Engineer: The target is a bacterial ArsR family transcriptional regulator: MEELSNVADNLKLLGDKTRLAMLSLLKEREWCVCEFVAIFEISQPAISQHLRKLKAQGIVKENKRGQWVYYSLNIADKPYIQAVLDQMPDSKTILSSLNKEQINAVCE

The starting design is a minibinder of 94 residues: SRVARQYRRVRDFALEHFFNGEGEPELRRLIRELIELLAENGEEELAEDLRRILEENEQPFQNESEHRQFAVRVLLVLNRLRRRLRRRQRQQNQ

Where do they meet?

Analyst: Binder helices 1 and 4 lie across two main stretches of the target. One runs from R29 to E41, with charged residues surrounding the nonpolar W31, V37, A38 and I39. The other is a helical face from S91 to Q102. All structures and binding outcomes here are computed, not measured.

Engineer: Would the substitution Y7R be a step backward for this binder?

Analyst: No, a predicted step forward. In helix 1, Y7 rests against target V106, whereas arginine forms a salt bridge with target E41. Binder R11 also gains contact with E41. Pairing with that acidic loop residue appears to be worth more than the tyrosine's nonpolar contact. This mutant becomes the reference, the design that further substitutions build on and are compared with.

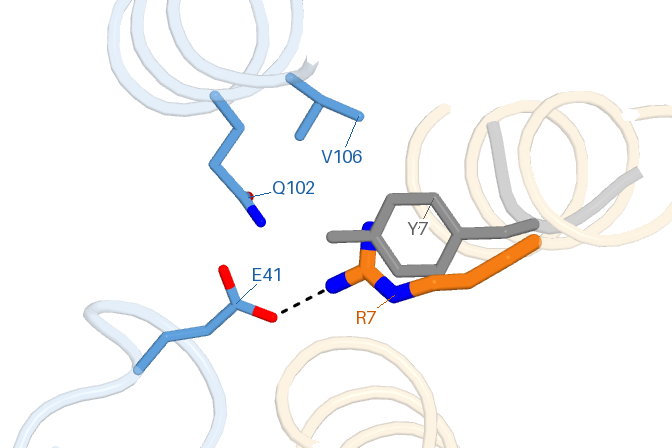
Y7R is shown with the old side chain in gray, the new one in orange, and target E41, Q102 and V106 in blue. The close-ups each come from a single predicted structure, whose polar contacts are dashed; the discussion ignores those that don't recur across predictions.

Engineer: Would L15A help or hurt the interaction with the target?

Analyst: Hurt, according to the prediction. L15 in helix 1 touches both L95 and N99 of the target, while alanine reaches only L95. A lone methyl group probably leaves space unfilled against the target helix. The reference keeps leucine.

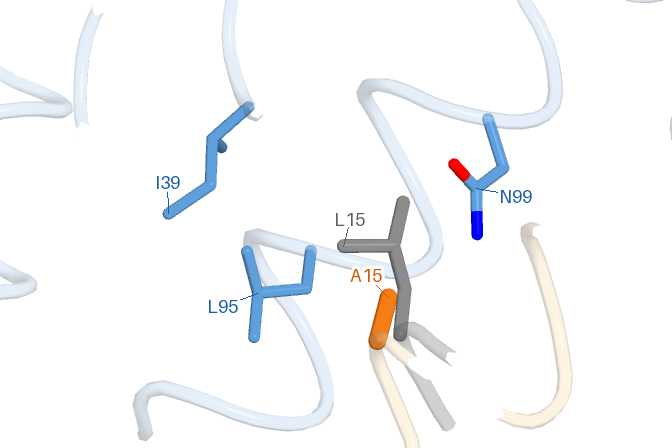
L15A is shown with target I39, L95 and N99.

Engineer: Is binding impaired by N20D?

Analyst: Not at all; it's predicted to be enhanced. N20 in helix 1 only grazes target K92, but aspartate, similar in size and negatively charged, forms a salt bridge with it. Binder F18 also settles against target W31, I39 and L95, although binder L15 and R82 lose some packing. The gain could come from the charge, the repacking or both. D20 joins the reference.

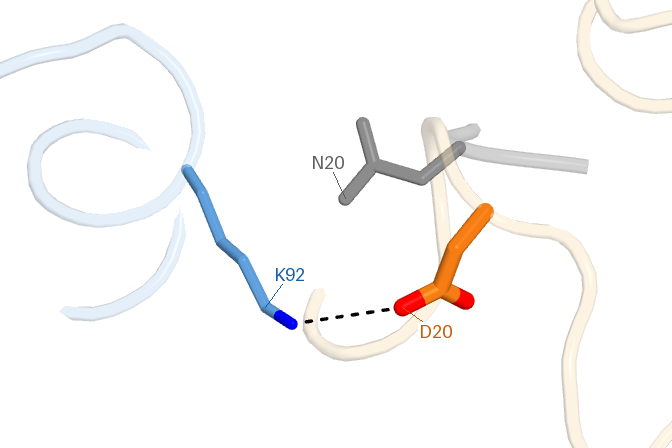
N20D is shown with target K92.

Engineer: Would E64R together with V72A be a step backward?

Analyst: Yes, predicted binding worsens greatly. Both sit in helix 4. E64 pairs with target R29, while arginine finds no stable partner and may be repelled. Alanine at 72 still touches target E35, as valine does, but several helix 1 contacts disappear. The blame can't be divided between the two substitutions, and neither is kept.

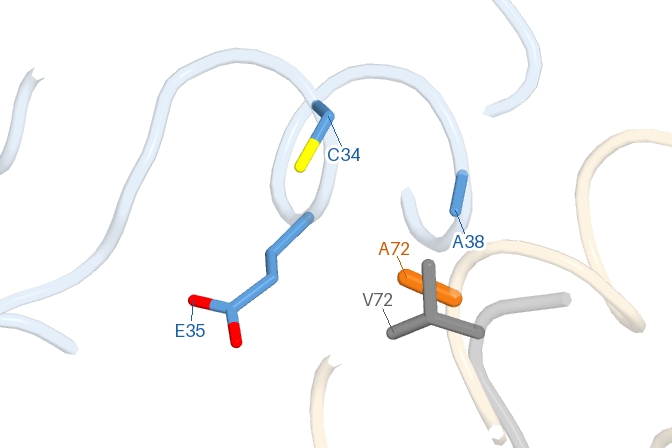
V72A is shown with target C34, E35 and A38.

Engineer: Would S65Q help or hurt?

Analyst: Neither, really; the prediction is about the same. S65 in helix 4 has no consistent contact with the target, and glutamine merely brushes target E35 and Y70. Binder F19 and R68 lose contact with target K92 and W31, respectively. Position 65 seems peripheral, and the reference is unchanged.

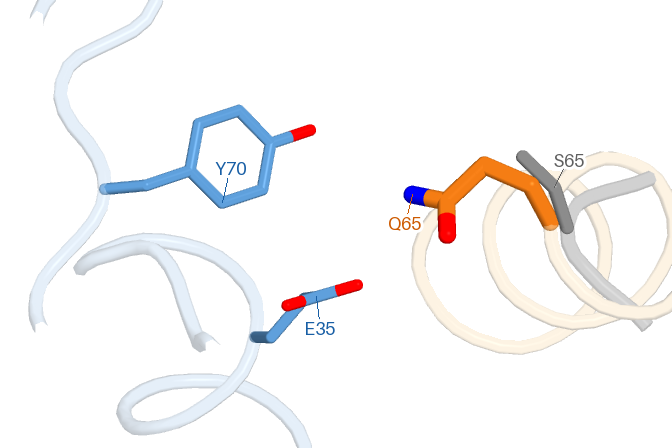
S65Q is shown with target E35 and Y70.

Engineer: Is binding impaired by R7S with N79Q?

Analyst: Yes, modelled binding is impaired. Serine gives up the salt bridge to target E41. In helix 4, N79 hydrogen-bonds to the target backbone at both V37 and A38, while the longer glutamine keeps only the V37 bond. Binder R11 also trades its hydrogen bond to the backbone of target I39 for one to target N99. Either substitution could be responsible, and R7 and N79 both stay.

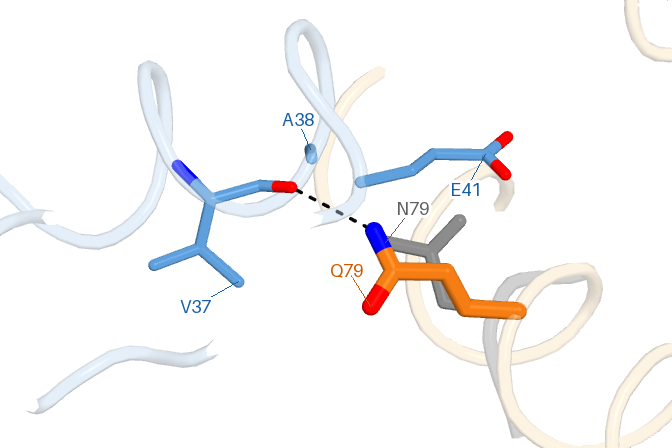
N79Q is shown with target V37, A38 and E41.

Engineer: Would L76V set the binder back?

Analyst: Yes, binding is expected to worsen. L76 in helix 4 covers target V37 and A38, whereas valine hardly reaches A38. The salt bridge between binder D20 and target K92 disappears too. Valine is shorter and branches next to the backbone, which probably fits this patch less well. Leucine is retained.

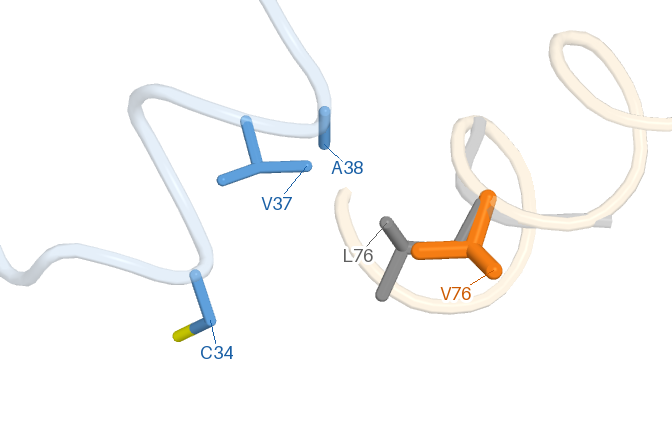
L76V is shown with target C34, V37 and A38.

Engineer: Would D12Q combined with S65Q help or hurt?

Analyst: Help, the prediction says. D12 in helix 1 makes only glancing contact with target N99, while glutamine lies against it, and binder L15 regains target L95. Q65 just skims target Y70. Since S65Q alone makes little difference to the same reference, D12Q is the likely source of the gain, perhaps through removal of a negative charge. Both substitutions enter the reference.

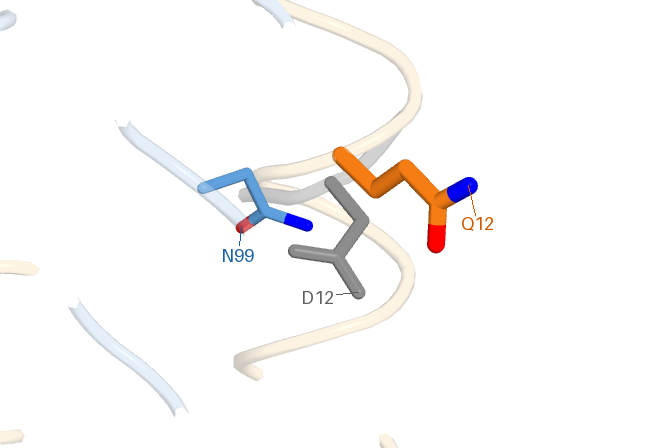
D12Q is shown with target N99.

Engineer: Is binding impaired by R7Y, which restores the starting residue?

Analyst: Yes, it's predicted to be impaired. Tyrosine leans on target I103 instead of pairing with target E41, and binder R11 loses its own salt bridge to E41. This supports the idea that position 7 does best with a positive charge that can reach the glutamate. Arginine stays.

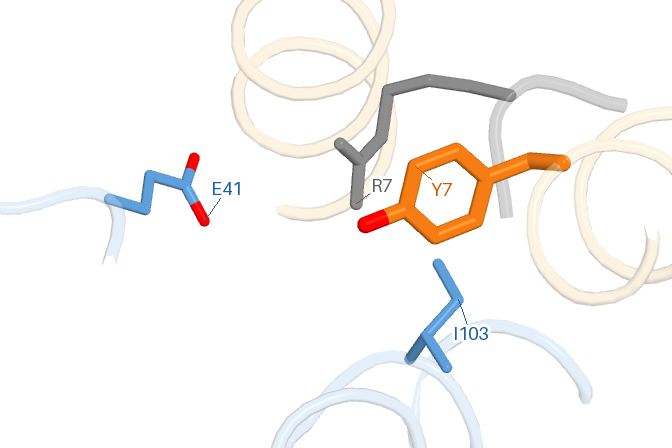
R7Y is shown with target E41 and I103.

Engineer: Would L76I be a step backward?

Analyst: Yes, computed binding worsens. Like valine, isoleucine loses target V37 and scarcely meets target A38. It has the same volume as leucine, so shape is the likelier explanation: leucine branches farther from the backbone, which may put its bulk within reach of both residues. The reference keeps L76.

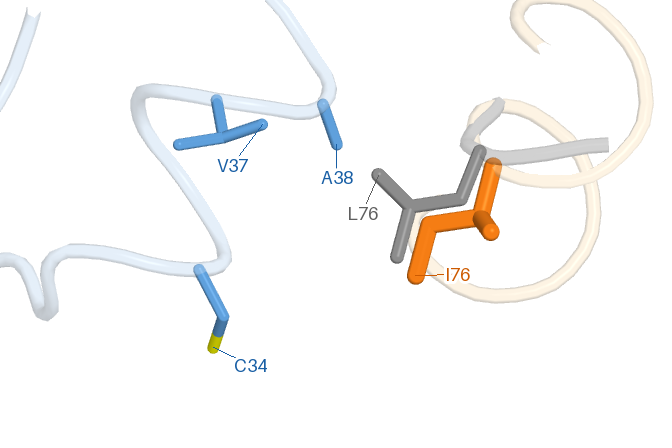
L76I is shown with target C34, V37 and A38.

Engineer: Would Q12S help or hurt the interaction?

Analyst: Neither, really, in the prediction. Serine gives up most of glutamine's contact with target N99 at no clear cost. That suggests the contact matters little, and that glutamine's advantage over aspartate lies in being neutral. Q12 remains in the reference.

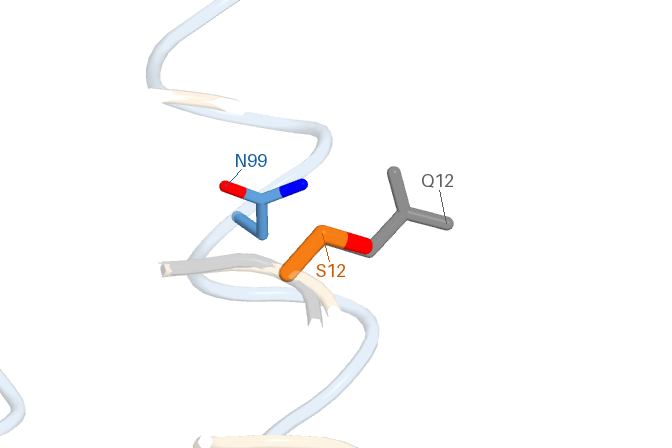
Q12S is shown with target N99.

Engineer: Is binding impaired by E64Q?

Analyst: Yes, predicted binding is impaired. Glutamine has nearly the shape of glutamate but no charge, and the salt bridge to target R29 goes with nothing to replace it. Binder R68 also loses its hydrogen bond to the backbone of target E30. The charge pair may hold this part of helix 4 against the target loop. E64 is kept.

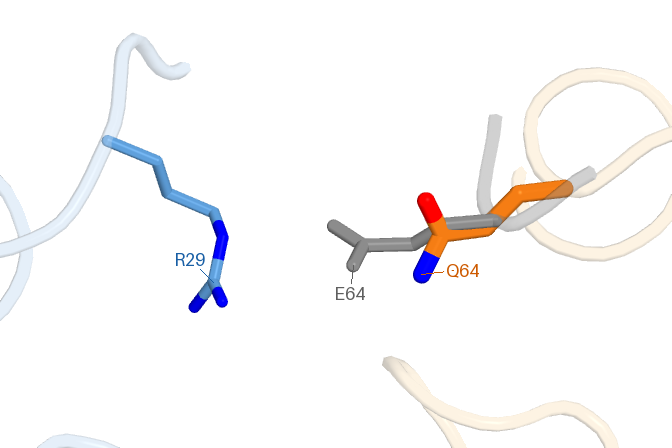
E64Q is shown with target R29.

Engineer: Would L75D be a step backward for this binder?

Analyst: Yes, a large one in predicted binding. Both side chains reach from helix 4 to target A38, but aspartate brings a charge to a nonpolar surface, where shedding its water is probably costly. Binder L15 and F18 both lose target I39, and L15 loses target L95 as well. New hydrogen bonds from binder R11 and Q65 don't make up for it, so leucine stays.

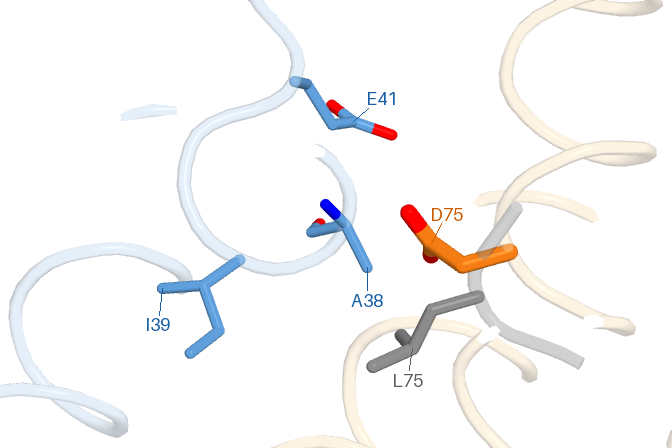
L75D is shown with target A38, I39 and E41.

Engineer: Would F19W help or hurt?

Analyst: It's expected to hurt. F19 in helix 1 spans both stretches of the target, touching R29 and W31 on one side and S91 and L95 on the other. Tryptophan keeps only the first pair, and binder R68 loses its bond to target E30. The larger ring system probably can't sit as neatly between them. The reference retains phenylalanine.

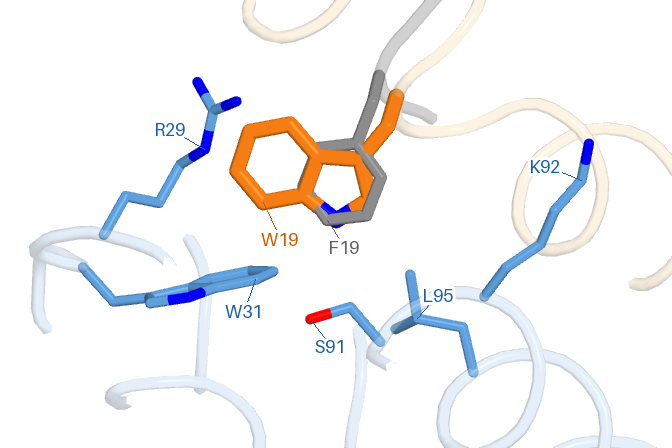
F19W is shown with target R29, W31, S91, K92 and L95.

Engineer: Is binding impaired by E64Q paired with Q65W?

Analyst: Yes, modelled binding is impaired. Tryptophan makes fuller contact with target Y70 than Q65 does, but Q64 only brushes target R29, and the bond from binder R68 to target E30 is again missing. E64Q is unfavorable alone, and the added aromatic contact apparently can't offset it. Neither substitution is carried forward.

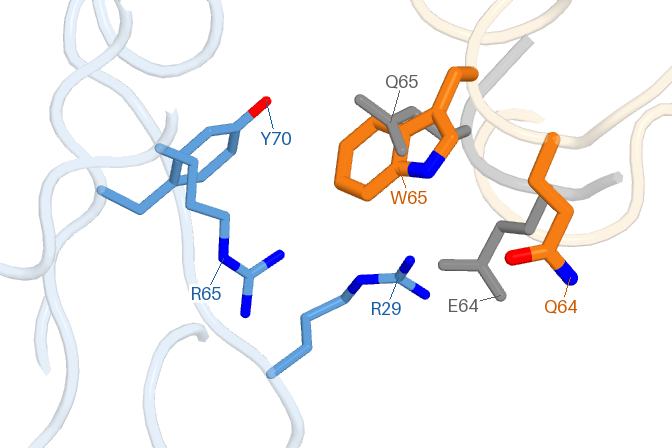
E64Q and Q65W are shown with target R29, R65 and Y70.

Engineer: Would L75K with R82M be a step backward?

Analyst: Yes, predicted binding is far worse. In the reference, L75 lies against target A38, while R82, also in helix 4, pairs with target E41 and touches target Q102. The mutant can't be placed reliably on the target, so there are no new contacts to interpret. Adding a charge at the nonpolar patch and removing a salt bridge are both plausible causes. The reference stands.

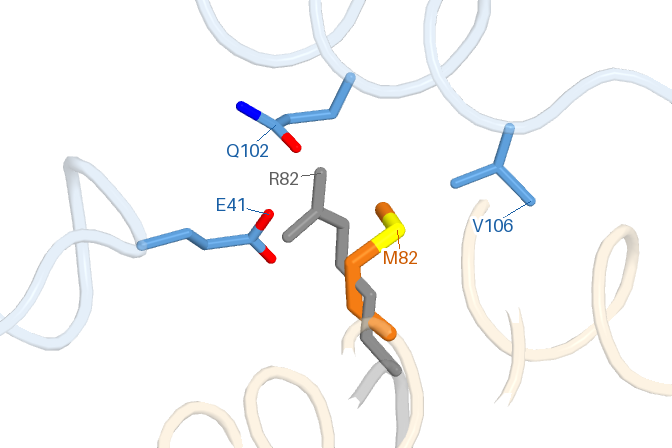
R82M is shown with target E41, Q102 and V106.

Engineer: Would R68Y help or hurt the interaction with the target?

Analyst: Hurt, by the prediction. R68 in helix 4 sits near the like charge of target R29, but it forms a salt bridge with target E35 and a hydrogen bond to the backbone of target E30. Tyrosine rests on R29 and makes neither bond, and binder E64 and F19 lose their hold on R29. Those losses seem to outweigh any relief from repulsion, so arginine stays.

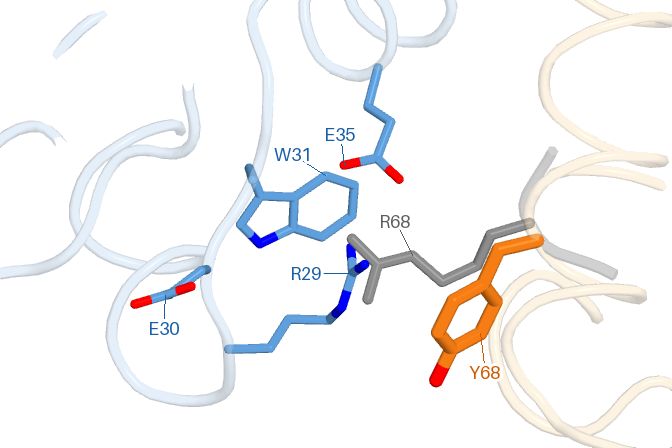
R68Y is shown with target R29, E30, W31 and E35.

Engineer: Which design comes out best overall?

Analyst: The reference carrying Y7R, D12Q, N20D and S65Q. It is predicted to bind far better than the starting design, and its interface is modelled with confidence. Its sequence is: SRVARQRRRVRQFALEHFFDGEGEPELRRLIRELIELLAENGEEELAEDLRRILEENEQPFQNEQEHRQFAVRVLLVLNRLRRRLRRRQRQQNQ

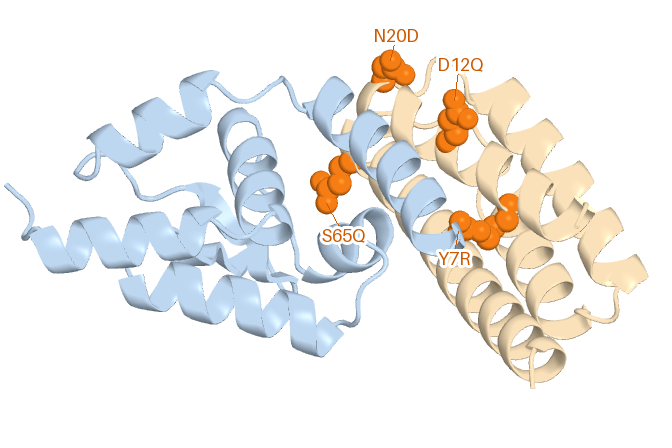
The whole final complex is shown with the target in pale blue, the binder in pale orange, and the side chains that differ from the start as orange spheres.

Engineer: What does this target want from a binder?

Analyst: The predictions favor a closely fitted nonpolar center. Binder L15, F18 and F19 cover target W31, I39 and L95, while binder V72, L75 and L76 gather around target A38. They favor leucine at 15, 75 and 76 and phenylalanine at 19.

Around that center, they favor complementary charges: arginine at 7 for target E41, glutamate at 64 for target R29, and arginine at 68 for target E35. Binder R11 and R82 also pair with E41, and binder N79 bonds to the target backbone, though no mutant isolates their contributions. Aspartate is favored at 20, although its salt bridge to target K92 doesn't persist in the final model. Position 12 accepts either neutral glutamine or serine, and 65 seems to matter little.

The predictions argue against a charge at 75 above all, and against shrinking 15, enlarging 19, branching near the backbone at 76, or giving up the charges at 7, 64 and 68.